# Side-chain changes at a nanobody interface with a TonB C-terminal domain

Target, a TonB family C-terminal domain from Enterobacterales: MSGHQGWQSEVHQRIAKTKRYPRAALRYRSTGVSHIKVVLDSRGQVIAASLLNSSGTKILDKEALATISRAAPFPTPPETLLVDGRVEFIAPIVFDTTSI

Starting binder, a nanobody (VHH): QVQLVESGGGSVQAGGSLRLSCAASGTTSSILLRGWFRQAPGKEREGVAALLTVLGSTYYADSVKGRFTVSLDNAKNTVYLQMNSLKPEDTALYYCAAKPLWLSPRYVFDGYDYWGQGTQVTVSA

Predicted complex (target, then binder):
Amino acid sequence: MSGHQGWQSEVHQRIAKTKRYPRAALRYRSTGVSHIKVVLDSRGQVIAASLLNSSGTKILDKEALATISRAAPFPTPPETLLVDGRVEFIAPIVFDTTSI
Amino acid sequence: QVQLVESGGGSVQAGGSLRLSCAASGTTSSILLRGWFRQAPGKEREGVAALLTVLGSTYYADSVKGRFTVSLDNAKNTVYLQMNSLKPEDTALYYCAAKPLWLSPRYVFDGYDYWGQGTQVTVSA
């Protein structure tokens, strides 16, 4: 079924559109990838978000978590992805100065 | 944008070995899962092996467990599929693929966004 591929792509795009590069991180040209573990309810609201793997920079990690909060609600998860009314995923939040 | 290029396909006798390579370029930092798929003539494409980059976890289809090994060379941004004890049933067009999200082992072969063009593997009896 192709429904899962569309939702995963929409989530990725939602995060990318919501991400902000912190001014302090830009000033010092800090880059990296934060990996965030996210739990959504059946309506796409964020129940939990936690840092799984640090970018190496606290400012970027803090913004990665803020990005997840700001991006809520996410696109409604397909029923088949829900386990006990929830979906859990890991997302990379990339901070790269070459794309700004 | 992520671009994937497979190489290493070819013809081999049953019981032989091949190593496939998948070089990635572009915004590869956004990728959590690197996977291998195959499609034999007249069959649907199926997942073969996958690697979760953030944790190093590997996943295999039952039909290839113990024979195939997926690995990553971070310096070259290249994923390998080592295929040992090859059987005629392994004959297929092999694709590498990548996706940015990780959901769970149940969906390890679902929802890949980026695909290579494929490399042919042919195993003679």

The site spans a helical stretch of the target around Q8, V11 and H12, strand residues including H35 and F89 to P92, and a second helical patch at T80 and L81. The binder's CDR3 reaches all three regions, while its S29 and L32 (CDR1) and V54 (CDR2) rest on the strands. Numbering is sequential along each chain and follows no antibody scheme.

The structures and all effects on binding come from a structure prediction model, so they are plausible estimates and not measurements. Each variant is made from the running best and compared with it.

## CDR3 beside the target's N-terminus

D110F leaves predicted binding about the same. The binder's aspartate forms a hydrogen bond with target H4, whereas the phenylalanine lies against that histidine, and binder L101 loses its contact with target A91. Trading a polar contact for a nonpolar one appears to bring no net gain, and the change is not kept.

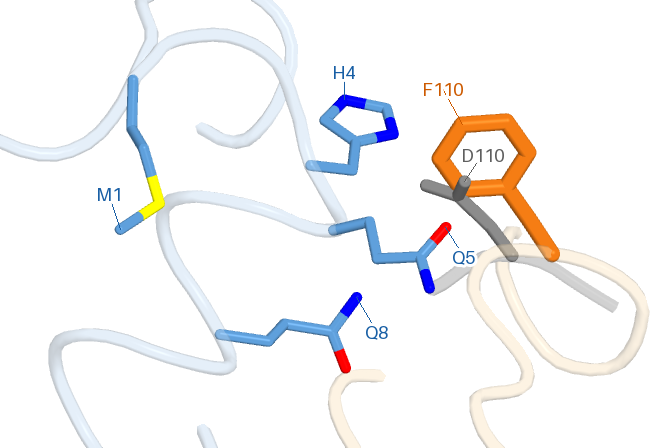
D110F with target M1, H4, Q5 and Q8, showing the old side chain in gray, the new one in orange and target residues in blue. In every panel, a dashed line is a polar contact in that particular model; the text follows the consensus of the predictions, so the two can differ.

D110Y is predicted to be harmless, but no help. The tyrosine gives up the hydrogen bond and only grazes target H4 and Q8, which suggests that the bond contributes little. The starting design remains the running best.

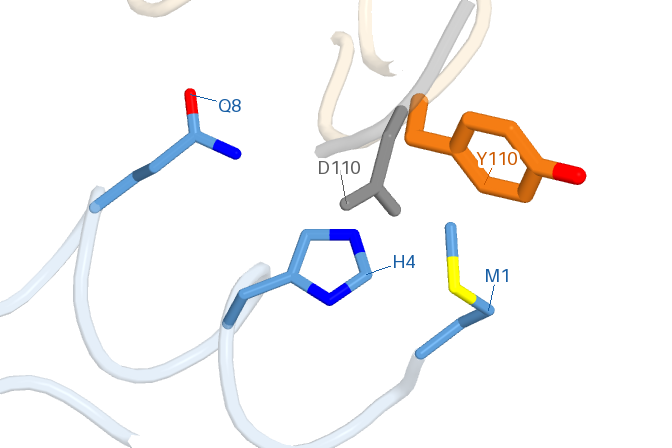
D110Y with target M1, H4 and Q8.

## CDR3 along the strand at target I90

With W102Y, computed binding goes up sharply. Both residues make a backbone-to-backbone hydrogen bond with target I90, the kind that pairs neighbouring strands, and both rest against that isoleucine. The contacts therefore do not explain the gain, although the smaller ring may be easier to fit beside the strand. This variant becomes the running best.

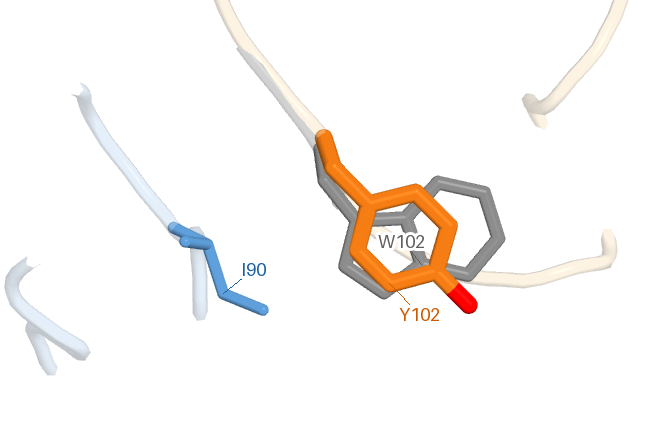
W102Y with target I90.

## CDR3 on the helix around target Q8

K99Q is expected to help. The lysine's hydrogen bond to target Q8 gives way to a glancing contact, and a backbone hydrogen bond that links binder Y112 to target Q5 in the running best also disappears. These losses do not account for an improvement. One possibility is that a neutral amide is easier to shield from water than a charged lysine. Q99 is carried forward along with Y102.

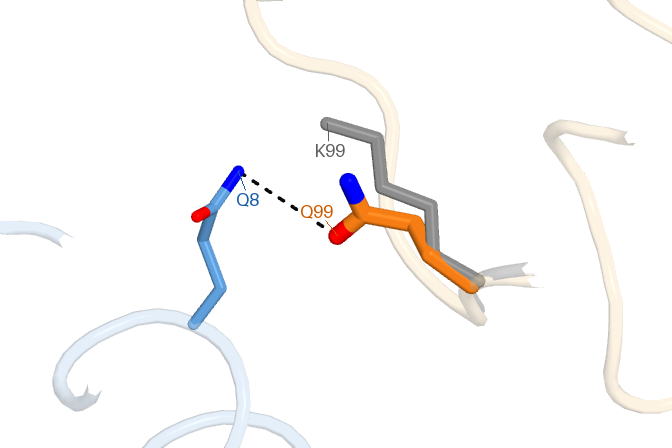
K99Q with target Q8.

Predicted binding is weaker with D110R. In the running best, binder D110 only brushes target Q8, and the arginine does the same, so the contacts offer no explanation. A long, positively charged side chain may be unfavourable here even without close contact. D110 stays.

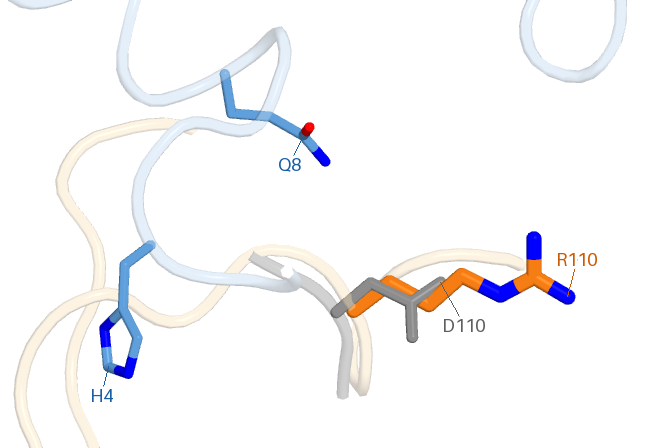
D110R with target H4 and Q8.

L101Q makes the modelled interaction much weaker. The leucine sits between helix and strand, against target Q8, V11, F89 and A91, and of these the glutamine keeps only Q8. The binder also shifts: its L32 loses target H35 and A91, and its P100 loses target H12. A polar amide probably suits this largely hydrophobic patch poorly, and the wider losses suggest that the leucine helps to position the whole binder. L101 is retained.

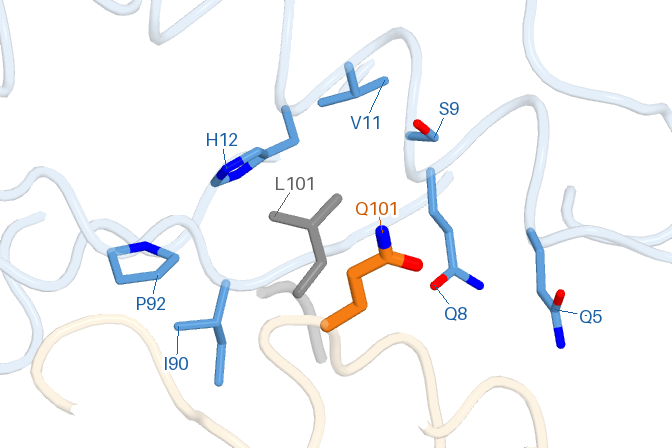
L101Q with target Q5, Q8, S9, V11, H12, I90 and P92.

## CDR1 near target V33 and V94

S29D has no clear effect on computed binding. In the running best, the serine lightly touches target V33, P92 and V94, while the aspartate sits more closely against the two valines. Any benefit from closer contact may be offset by placing a charge beside nonpolar side chains. The change is set aside.

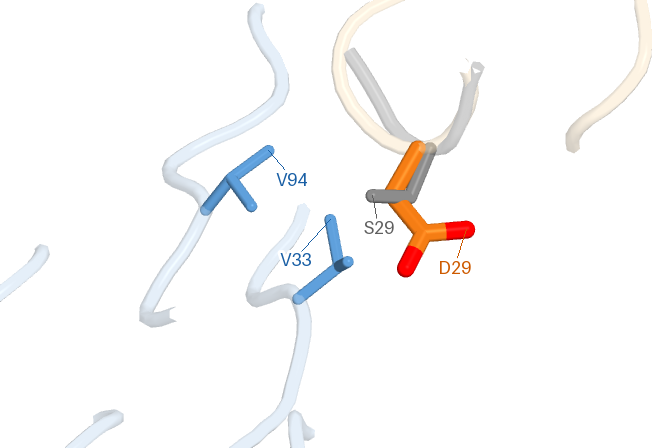
S29D with target V33 and V94.

## CDR3 across the helices and strand

P100H is predicted to be helpful. Proline and histidine both lie against target H12, so the gain involves no new partner. The flat imidazole ring may meet the target's histidine more favourably, or removing proline may ease a constraint on the loop's backbone. H100 joins Q99 and Y102 in the running best.

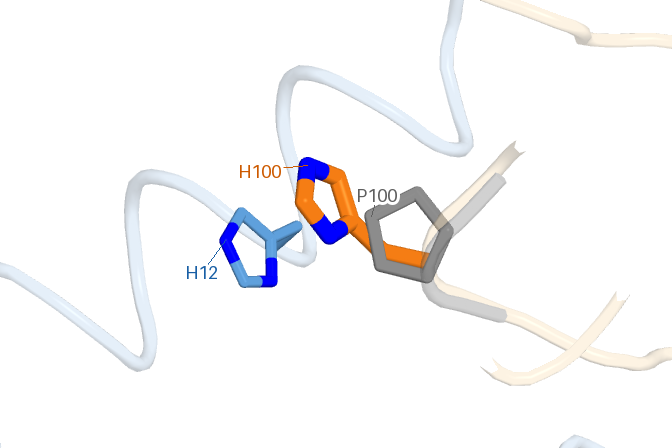
P100H with target H12.

Y102R is expected to hurt greatly. The tyrosine's backbone hydrogen bond and packing with target I90 both vanish, the arginine finds no stable partner, and the binder adopts a different pose. Arginine has the same backbone groups as tyrosine, so the aromatic side chain probably helps to hold this segment where it can pair with the strand. Y102 is kept.

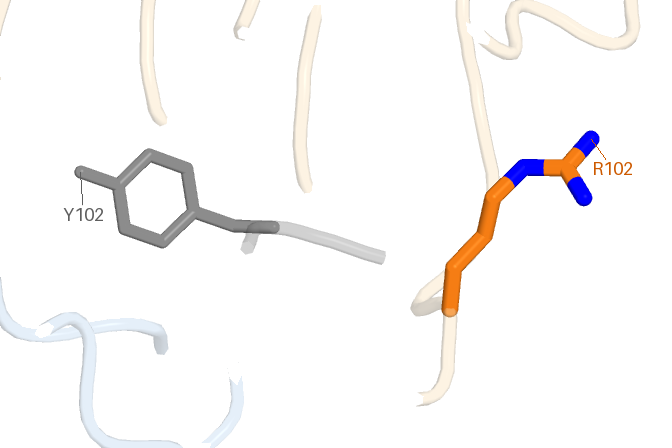
Y102R, with the old binder laid onto the new pose and no target residue near enough to draw.

With D110H, the modelled interaction is essentially unchanged. Like the aspartate, the histidine makes only marginal contact with target Q8. This fits a peripheral position that tolerates ring-shaped side chains without gaining from them, and the running best keeps D110.

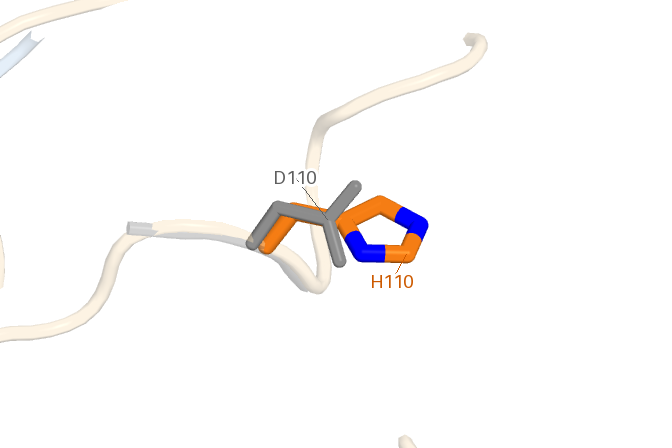
D110H, with no target residue near enough to draw.

Computed binding goes down steeply with L103F. The leucine nestles among target Q8, L81 and F89. The phenylalanine keeps those partners and also reaches target W7 and V87, while the backbone hydrogen bond between binder Y112 and target Q5 returns. The added contacts do not explain the loss, but the larger, rigid ring may crowd a space that leucine fits well. Touching more of the target need not mean a better fit, and L103 stays.

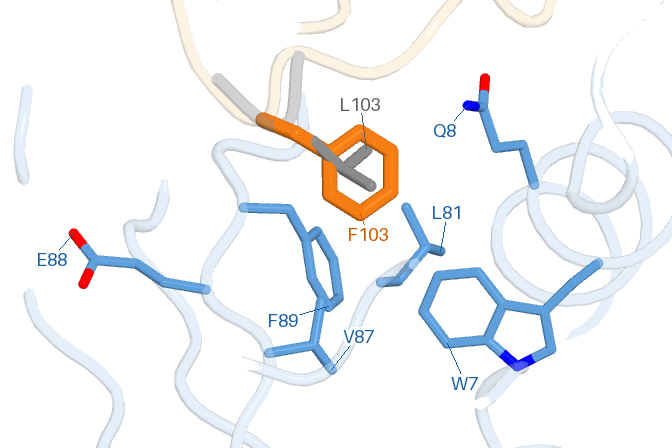
L103F with target W7, Q8, L81, V87, E88 and F89.

Y102W, which restores the starting residue, is predicted to be harmful. The backbone hydrogen bond and packing with target I90 persist, and binder D110 regains its hydrogen bond to target H4. Again the contacts do not reveal why tyrosine is preferred, but the preference holds with Q99 and H100 in place. The reversion is not adopted.

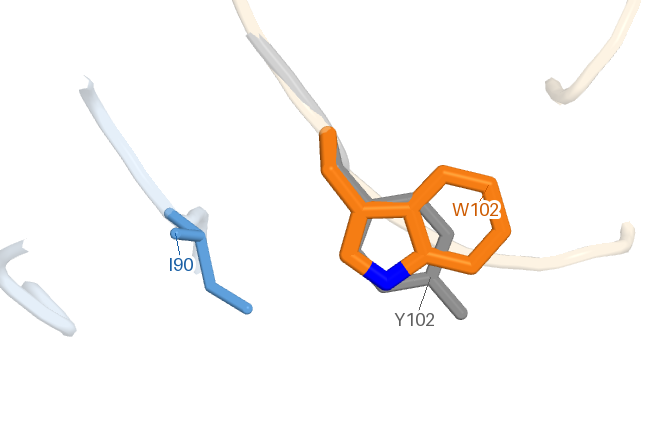
Y102W with target I90.

## CDR1 beside target V94

S29G leaves predicted binding roughly level. The serine now rests on target V94, whereas glycine only skims target V33, P92 and V94. Removing the side chain costs little, which suggests that this position carries little of the interface. The running best retains S29.

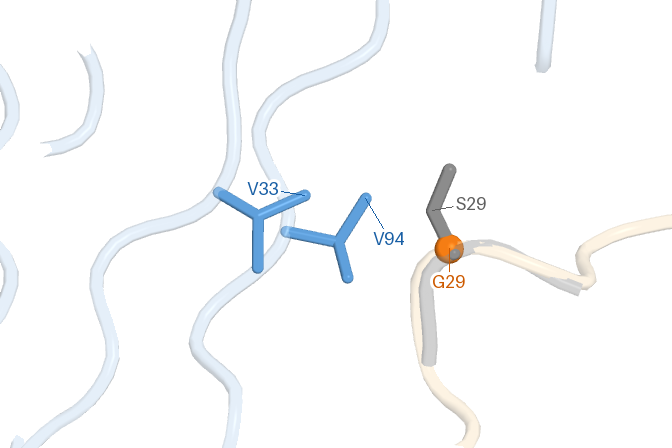
S29G with target V33 and V94.

## CDR3 between target H12 and I90

H100V makes predicted binding much weaker. Valine still lies against target H12, as the binder's histidine does, and binder Y112 gains a backbone hydrogen bond to target Q5, so the contacts alone do not explain the drop. A short side chain that branches next to the backbone may match the target's ring poorly or distort the loop. H100 remains.

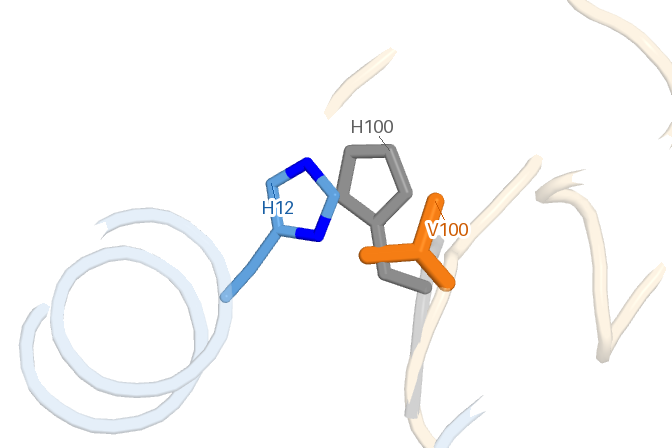
H100V with target H12.

L101Q, now made with H100 present, is predicted to be very harmful. The leucine contacts target Q8, V11, F89 and A91, but with glutamine the binder cannot be placed reliably, so no new contacts can be described. The result agrees with the earlier inference that this patch needs a hydrophobic side chain, and L101 is kept.

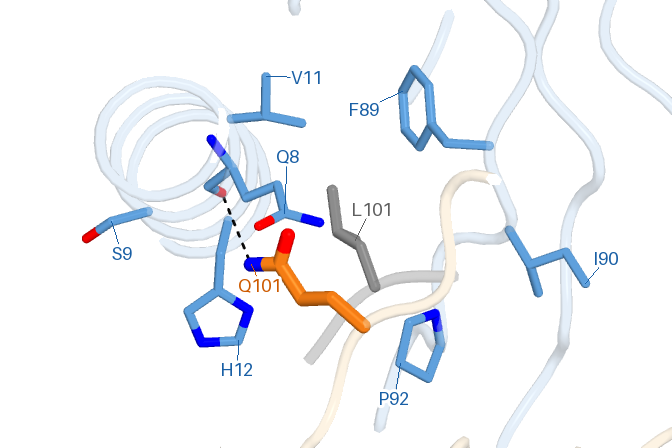
L101Q with target Q8, S9, V11, H12, F89, I90 and P92.

The modelled interaction gets far weaker with Y102N. Tyrosine pairs with the backbone of target I90 and lies against that residue, whereas the asparagine variant has no dependable binding pose. A small polar side chain presumably cannot replace the packing surface of an aromatic ring. The running best is unchanged.

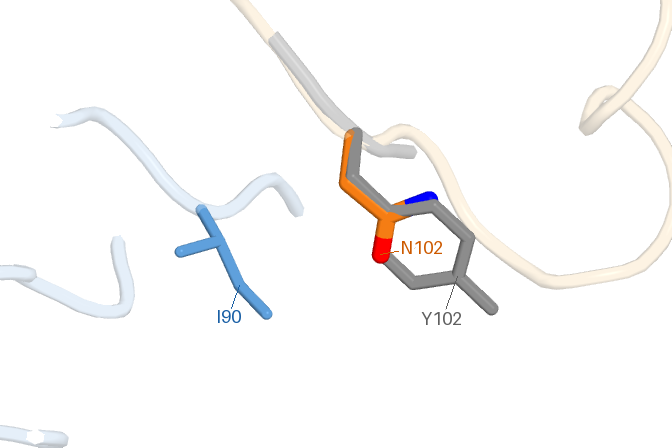
Y102N with target I90.

## The interface as a whole

The best design overall carries K99Q+P100H+W102Y: QVQLVESGGGSVQAGGSLRLSCAASGTTSSILLRGWFRQAPGKEREGVAALLTVLGSTYYADSVKGRFTVSLDNAKNTVYLQMNSLKPEDTALYYCAAQHLYLSPRYVFDGYDYWGQGTQVTVSA

Its predicted binding is much stronger than that of the starting design, and its interface is modelled with confidence. All three changes lie in one short stretch of CDR3, and W102Y gives the largest predicted step.

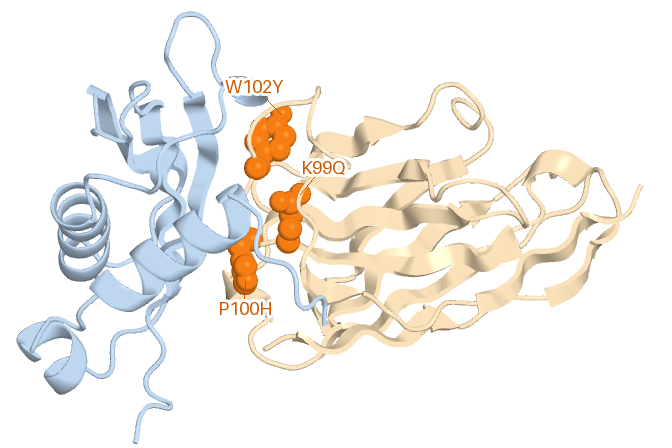
The whole final complex, with the target in pale blue, the binder in pale orange and the side chains changed by K99Q+P100H+W102Y as orange spheres.

The predictions favor an interface carried by binder positions 100 to 103. At 100, histidine suits target H12 better than proline or valine does. At 101, a hydrophobic leucine bridges target Q8 and V11 on the helix and F89 and A91 on the strand. Position 102 needs an aromatic residue that pairs with the backbone of target I90, with tyrosine ahead of tryptophan. At 103, leucine fits among target Q8, L81 and F89. Just before this stretch, at 99, neutral glutamine is preferred to lysine.

Around this core, binder L32 rests on target H35, I90, A91 and P92, and binder V54 meets target H35 and N53. Binder Y107 lies against target L81 and forms a hydrogen bond with the backbone of target T80. No variant alters these three binder residues, so their preferences are untested. Binder positions 29 and 110 accept several side chains with no predicted gain.

The predictions argue against glutamine at binder position 101, arginine or asparagine at 102, phenylalanine at 103, valine at 100 and arginine at 110. They appear to favor side chains of the right size and character in the CDR3 core over extra contacts or hydrogen bonds at its edge.